# Designing a minibinder against a PqqD family chaperone

The surface the binder covers on this lasso peptide biosynthesis PqqD family chaperone, from Actinomycetes, spans several β-strands and the helices and loops beside them. It mixes aromatic and aliphatic side chains with polar and charged ones.

Target sequence: MTVRLPEHVTLVPVPGSEEGDRPAAVLLDGRTGDYWQLNATAHLVLSALLDGASSGEAARALVDAHPEAAGRAQADVDEIVAGLTTAGLIE

Starting binder, 91 residues: MSKKRKRRLRLRSMLDDPNGRILILSVEVELEEDESAEEFVEKVYEELEEEIVEKVGEEEAEEILEKYEDEIIKGLLALAKLIKEHVFGNQ

The predicted pose of the binder on its target:
């Protein structure tokens, strides 16, 4: 399944304080005016999915960035996808 | 006489909790057209803090906010800018 942003949704990366920090992001739904703040973890997962990764590949990317997340990474990916899908921010 | 528009918004944030799960928060706030980005950020940050406390308790909320305060503020500032451009300002 391919994840994409609807035409009316804008993603804006928010750079970290230090060079090399993984950026957070903001999502704006231009139709509803709903807004989402994503931390760096959620943005990493979303970016992977937008680049064509499967949910399992996104979970692996999360573990690579945060080894302590290994036991819950797939559940985290599923929650992120479900939340964004339910909000209409991805399709 | 000048008209002051306001917009009720639903804002959501994805944050890591102290146990490494993704925490999804939702607050409703009003943005007033003449409100500065800083005023908006202060108001929203207070609402997010309250929501975090409600979900995880005071001590865990303090830990989350201490860890992510800078990222949250930067994200909210970016969000305020996007909201003002898309809702009130169309240059």
């Amino acid at each position: 399944m391919t994840v994409r942003l609807p035409e009316h949704v804008t993603l804006v990366p928010v750079p970290g304080s230090e060079e090399g920090d993984r950026p957070a992001a903001v999502l704006l739904d231009g139709r509803t005016g709903d807004y989402w703040q994503l931390n760096a973890t959620a943005h990493l997962v979303l970016s992977a999915l937008l680049d064509g990764a499967s949910s399992g590949e996104a979970a692996r990317a999360l573990v690579d960035a945060h080894p302590e997340a290994a036991g819950r990474a797939q559940a985290d990916v599923d929650e992120i996808v479900a939340g964004l899908t339910t909000a209409g921010l991805i399709e | 006489m000048s008209k002051k528009r306001k917009r009720r918004l639903r804002l959501r944030s994805m944050l890591d909790d102290p146990n490494g799960r993704i925490l999804i928060l939702s607050v409703e706030v009003e943005l007033e057209e003449d409100e500065s980005a800083e005023e908006f950020v202060e108001k929203v940050y207070e609402e997010l803090e309250e929501e975090i406390v409600e979900k995880v308790g005071e001590e865990e909320a303090e830990e989350i906010l201490e860890k992510y305060e800078d990222e949250i503020i930067k994200g909210l500032l970016a969000l305020a800018k996007l909201i003002k451009e898309h809702v009130f300002g169309n240059q």

All structures and outcomes here are computed rather than measured, with each effect judged by comparing predicted interfaces. Every step mutates the best design so far.

## The binder's strands and second helix

Step 1 makes L79S in the second helix. The starting design has no reliable placement on the target, so the leucine has no assignable partners. The mutation is predicted to be neutral and is dropped. The serine only grazes target V26.

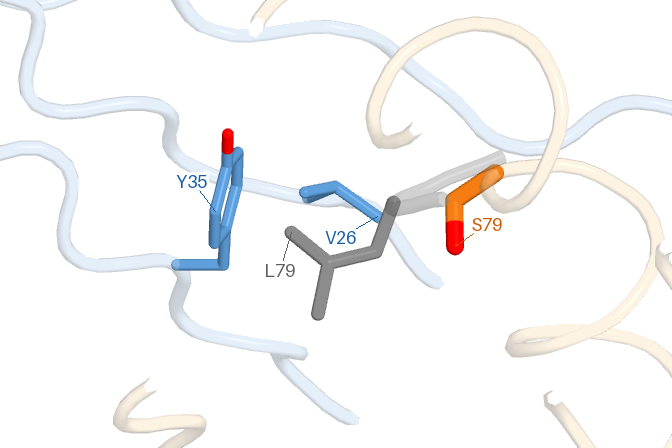
L79S beside target V26 and Y35, with the old side chain in gray, the new one in orange and target residues in blue. Dashes in these pictures mark polar contacts in a single prediction; a bond that most other predictions lack is treated as absent in the text.

Step 2, L11Q/R12M, changes two first-strand residues whose contacts are likewise undefined. Predicted binding is about the same, and neither is kept. The binder's position remains uncertain.

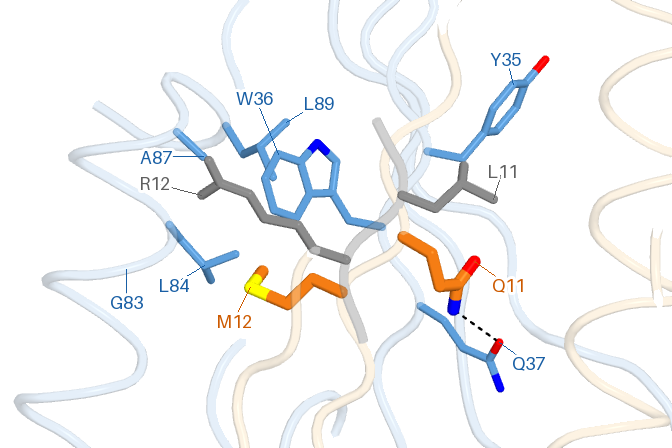
L11Q/R12M with target residues including Y35, W36 and Q37.

In step 3, I22K puts a charge on the second strand, replacing an isoleucine with no established contacts. It scores level with the start and is set aside, still without a clear binding mode.

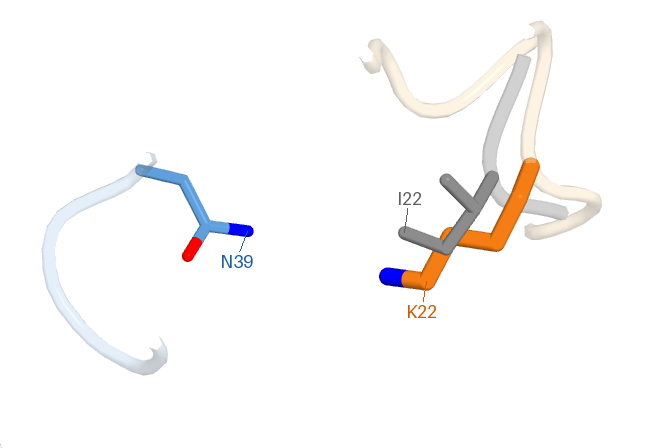
I22K near target N39, with the old binder superimposed on the new pose.

Step 4, R10Q, removes a first-strand charge that has no known partner. The prediction hardly moves, so the arginine stays. The glutamine cannot be placed with confidence either.

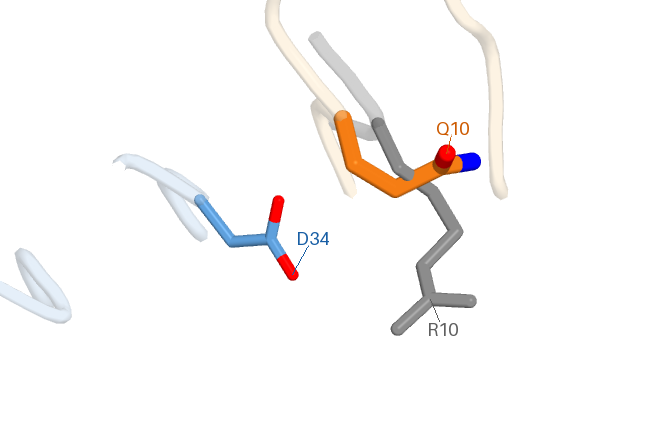
R10Q beside target D34.

Step 5 enlarges another unplaced first-strand residue with S13Y. This is predicted to be neutral and is discarded. The ring finds no definite site.

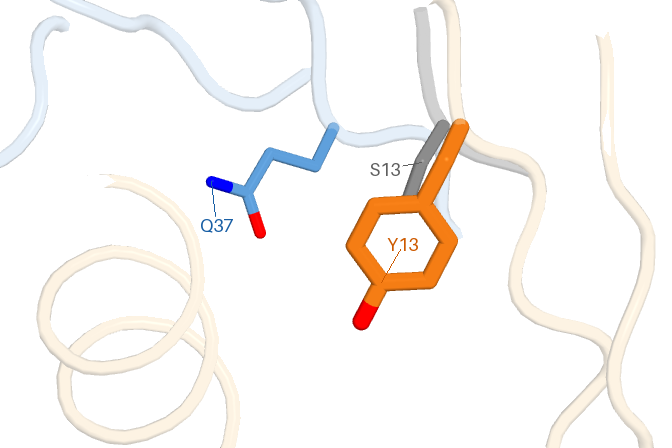
S13Y beside target Q37.

Step 6, S13T/L82I, introduces β-branched side chains at two positions without defined contacts. Predicted binding is essentially unchanged, and the start remains the best design so far. How it docks is still unresolved.

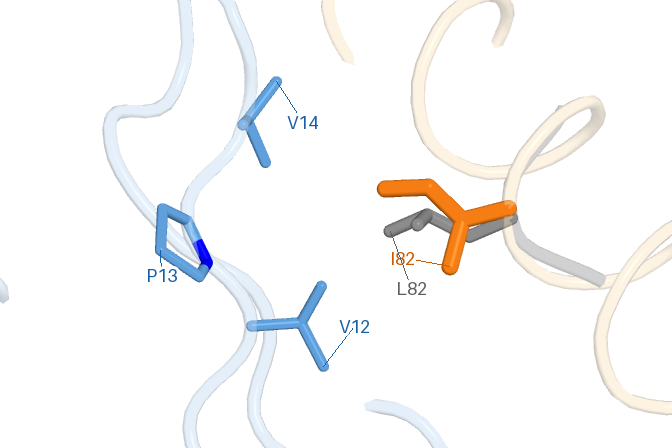
L82I near target V12, P13 and V14, with the old binder superimposed on the new pose.

In step 7, D16F exchanges a first-strand aspartate, also without assignable partners, for an aromatic ring. Predicted binding is stronger, and the mutation is kept. Binder F16 rests against target T41, L62, D76 and I80, and makes a backbone hydrogen bond to N39. The ring probably anchors the binder in this partly nonpolar site between helices, where a carboxylate would be costly to bury beside target D76.

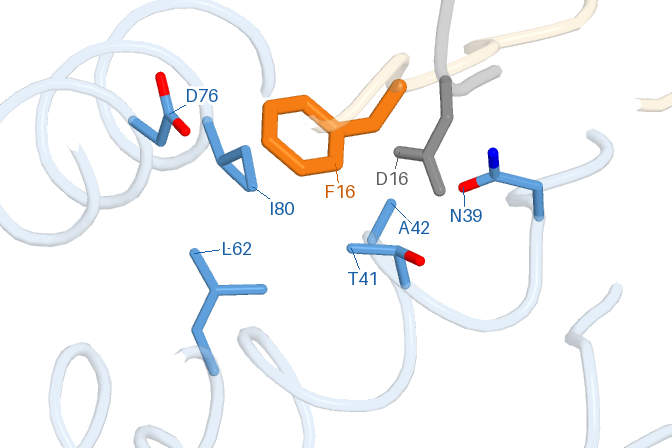
D16F among target N39, T41, A42, L62, D76 and I80.

## The flanks of the interface

Step 8 makes I22K/A78F. Binder I22 lies against target E79 and I80, while binder A78 touches target V14. The pair scores above the best design so far, and both are carried forward. Binder K22 forms salt bridges with target D76 and E79, despite the like charge of target R72 nearby. Binder F78 covers target V12, V14, P15 and V26, and binder F16 now reaches target A42. Charge pairing, added burial or both could be responsible. I22K alone was neutral in step 3, perhaps because the binder then lacked a settled position.

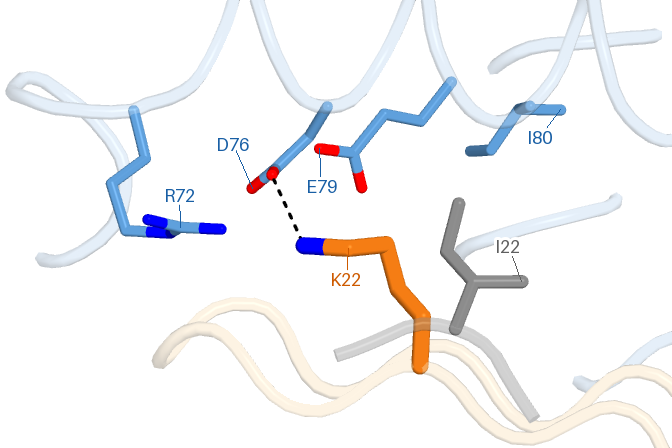
I22K with target R72, D76, E79 and I80.

Step 9, K81Q, alters a second-helix lysine that has no lasting contact with the target. It is predicted to be neutral and is not retained. The glutamine also finds no consistent partner, although binder L76 now meets target Q37.

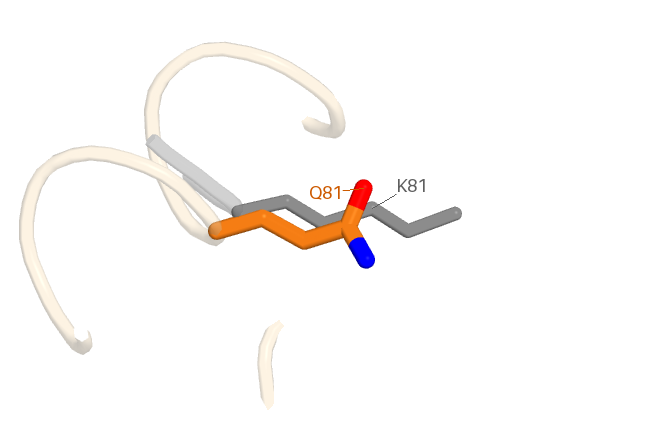
K81Q, with no target residue near enough to be drawn.

In step 10, I72L changes a second-helix residue that only brushes target Q37. Predicted binding is stronger, so the leucine is adopted. Its own contact is just as marginal, but target Q37 gains a hydrogen bond from binder S13 and packing from binder L76. Leucine suits helices better than isoleucine and may help indirectly by settling its neighbors. The L76 contact alone is an unlikely explanation, since it also appeared in step 9.

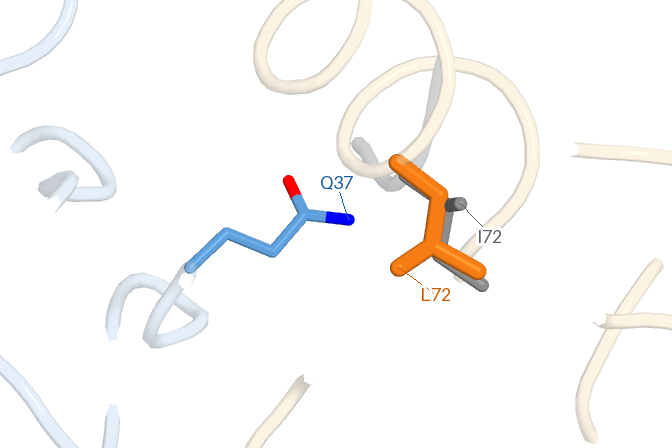
I72L beside target Q37.

## The paired strand and the adjoining helices

Step 11 is L9A/L72T, at residues that lightly touch target Y35 and Q37, respectively. The result scores far below the best design so far and is rejected. Binder A9 sits against target Y35, and binder T72 makes a backbone hydrogen bond to target Q37, so the contacts do not explain the loss. Removing two leucines may weaken the binder's own core.

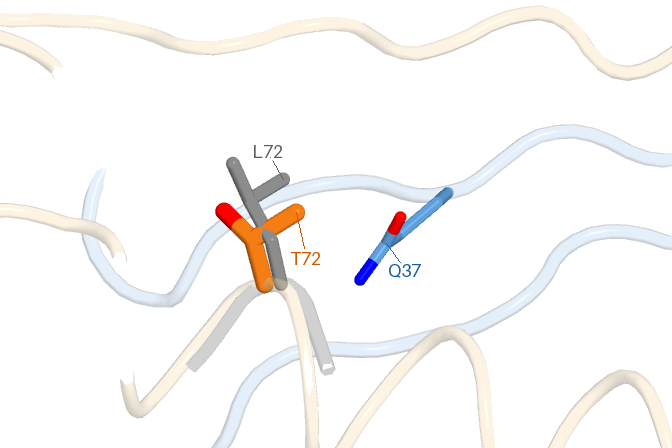
L72T beside target Q37.

Step 12 makes R10Q/M14V. Binder R10 forms a salt bridge with target D34, and binder M14 nestles against target L38, A42 and L84. Their backbones pair with target Y35, Q37 and N39. The combination is predicted to be deleterious and is dropped. Backbone pairing survives, but the salt bridge disappears, and the valine's side chain reaches only target W36 and L38. Binder P18 also loses its backbone hydrogen bond to target R72. The missing charge or the shorter side chain could each account for the decline.

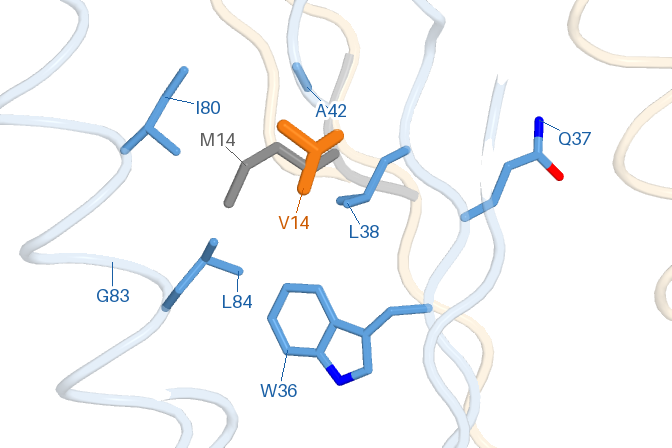
M14V with target residues including W36, L38, A42 and L84.

Step 13, F16D/P18M, replaces the ring lodged between the target's helices and a loop proline that contacts target T41, H66 and R72. Predicted binding is much weaker, and neither mutation is kept. Binder D16 merely skims target N39 and T41, while binder M18 has no stable partner. Binder K22 also loses its salt bridge to target E79. Given step 7, vacating the aromatic site is a likely cause, though losing the proline may contribute.

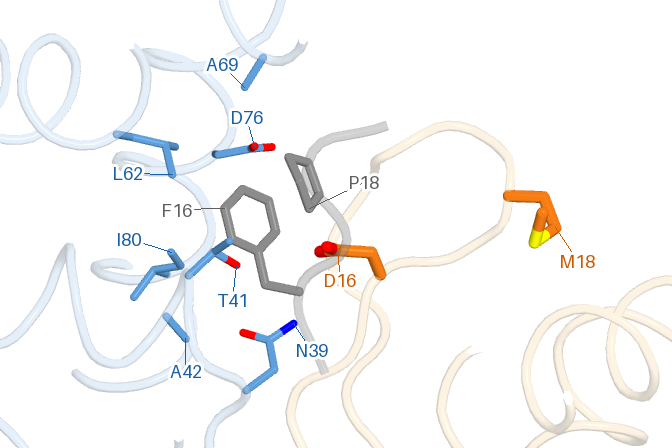
F16D/P18M with target residues including N39, T41, L62, D76 and I80.

In step 14, the mutations are R12F/L48Y. Binder R12 forms a salt bridge with target D34 and leans on W36, while binder L48, in the first helix, grazes target Q37. The pair scores far above the best design so far and is adopted. Binder F12 lies against target D34 and W36, preserving backbone hydrogen bonds with Y35 and Q37. Binder Y48 remains peripheral, and the S13 and L76 contacts from step 10 disappear. Aromatic packing against the tryptophan plausibly outweighs the lost salt bridge, but the tyrosine could also help within the binder's fold.

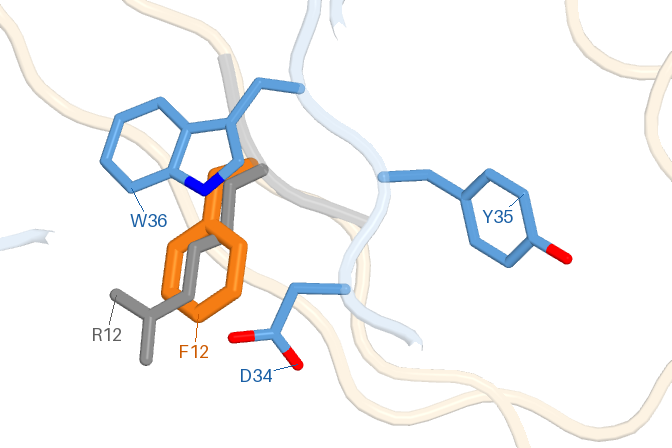
R12F with target D34, Y35 and W36.

Step 15 makes F16P/N19A. Binder F16 contacts target N39, T41, A42, L62, D76 and I80, and binder N19 makes a backbone hydrogen bond to target R72. This pair is predicted to be strongly deleterious and is discarded. The proline reaches only target N39, T41 and A42, and both positions lose their hydrogen bonds. Proline is probably too short to fill the site, and it lacks a backbone NH, although the alanine's share cannot be separated.

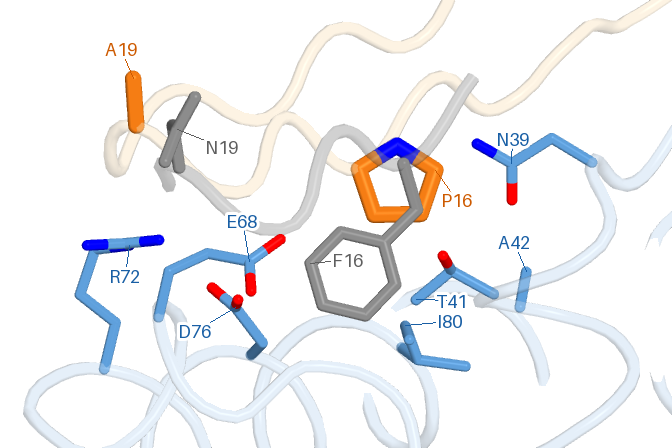
F16P/N19A with target residues including N39, T41, A42, R72 and I80.

Step 16 is F12R/K74Y. Binder F12 covers target D34 and W36, while binder K74 just skirts target V14 through S17. Predicted binding is weaker, so both are left behind. The arginine regains its salt bridge with target D34. The tyrosine contacts target V14, G16 and S17 and hydrogen bonds to the backbone of P15. Together with step 14, this suggests that phenylalanine suits position 12 better than arginine, though neither step isolates that exchange.

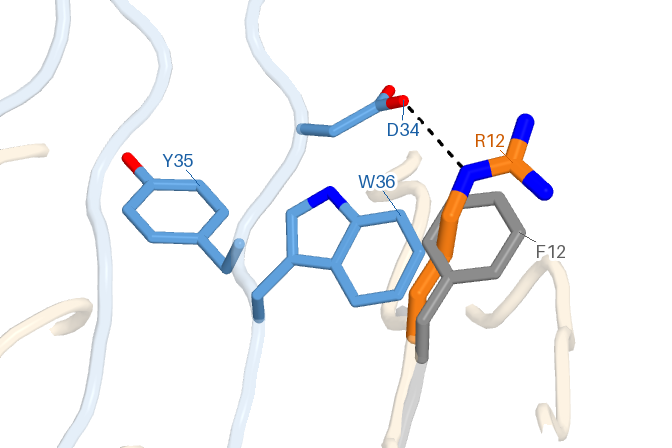
F12R with target D34, Y35 and W36.

## The whole interface

The best design overall comes from step 14 and carries R12F/D16F/I22K/L48Y/I72L/A78F. It scores far above the start, and its interface is predicted with confidence.

Final sequence: MSKKRKRRLRLFSMLFDPNGRKLILSVEVELEEDESAEEFVEKVYEEYEEEIVEKVGEEEAEEILEKYEDELIKGLLFLAKLIKEHVFGNQ

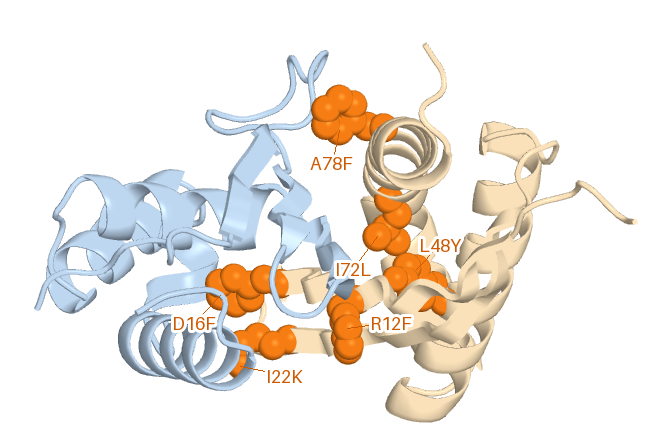
The final complex, with the target in pale blue, the binder in pale orange and side chains that differ from the start as orange spheres.

The predictions favor a binder strand whose positions 10, 12 and 14 pair with the backbone of target Y35, Q37 and N39. The clearest side-chain preference is for phenylalanine at binder position 16, against target T41, A42, L62 and I80. Leucine is also favored over isoleucine at binder position 72, probably indirectly.

Paired mutations give more tentative support to arginine at binder position 10 beside target D34, an aromatic ring at 12 against target W36, and a long hydrophobic side chain at 14 reaching target A42 and L84. On the flanks, they point to lysine at 22 facing target D76 and E79, and an aromatic ring at 78 over target V12, V14, P15 and V26.

The predictions disfavor designs that put aspartate or proline at binder position 16 while altering the following loop, or that shrink the leucines at 9 and 72 together. Extra contacts alone do not ensure stronger predicted binding.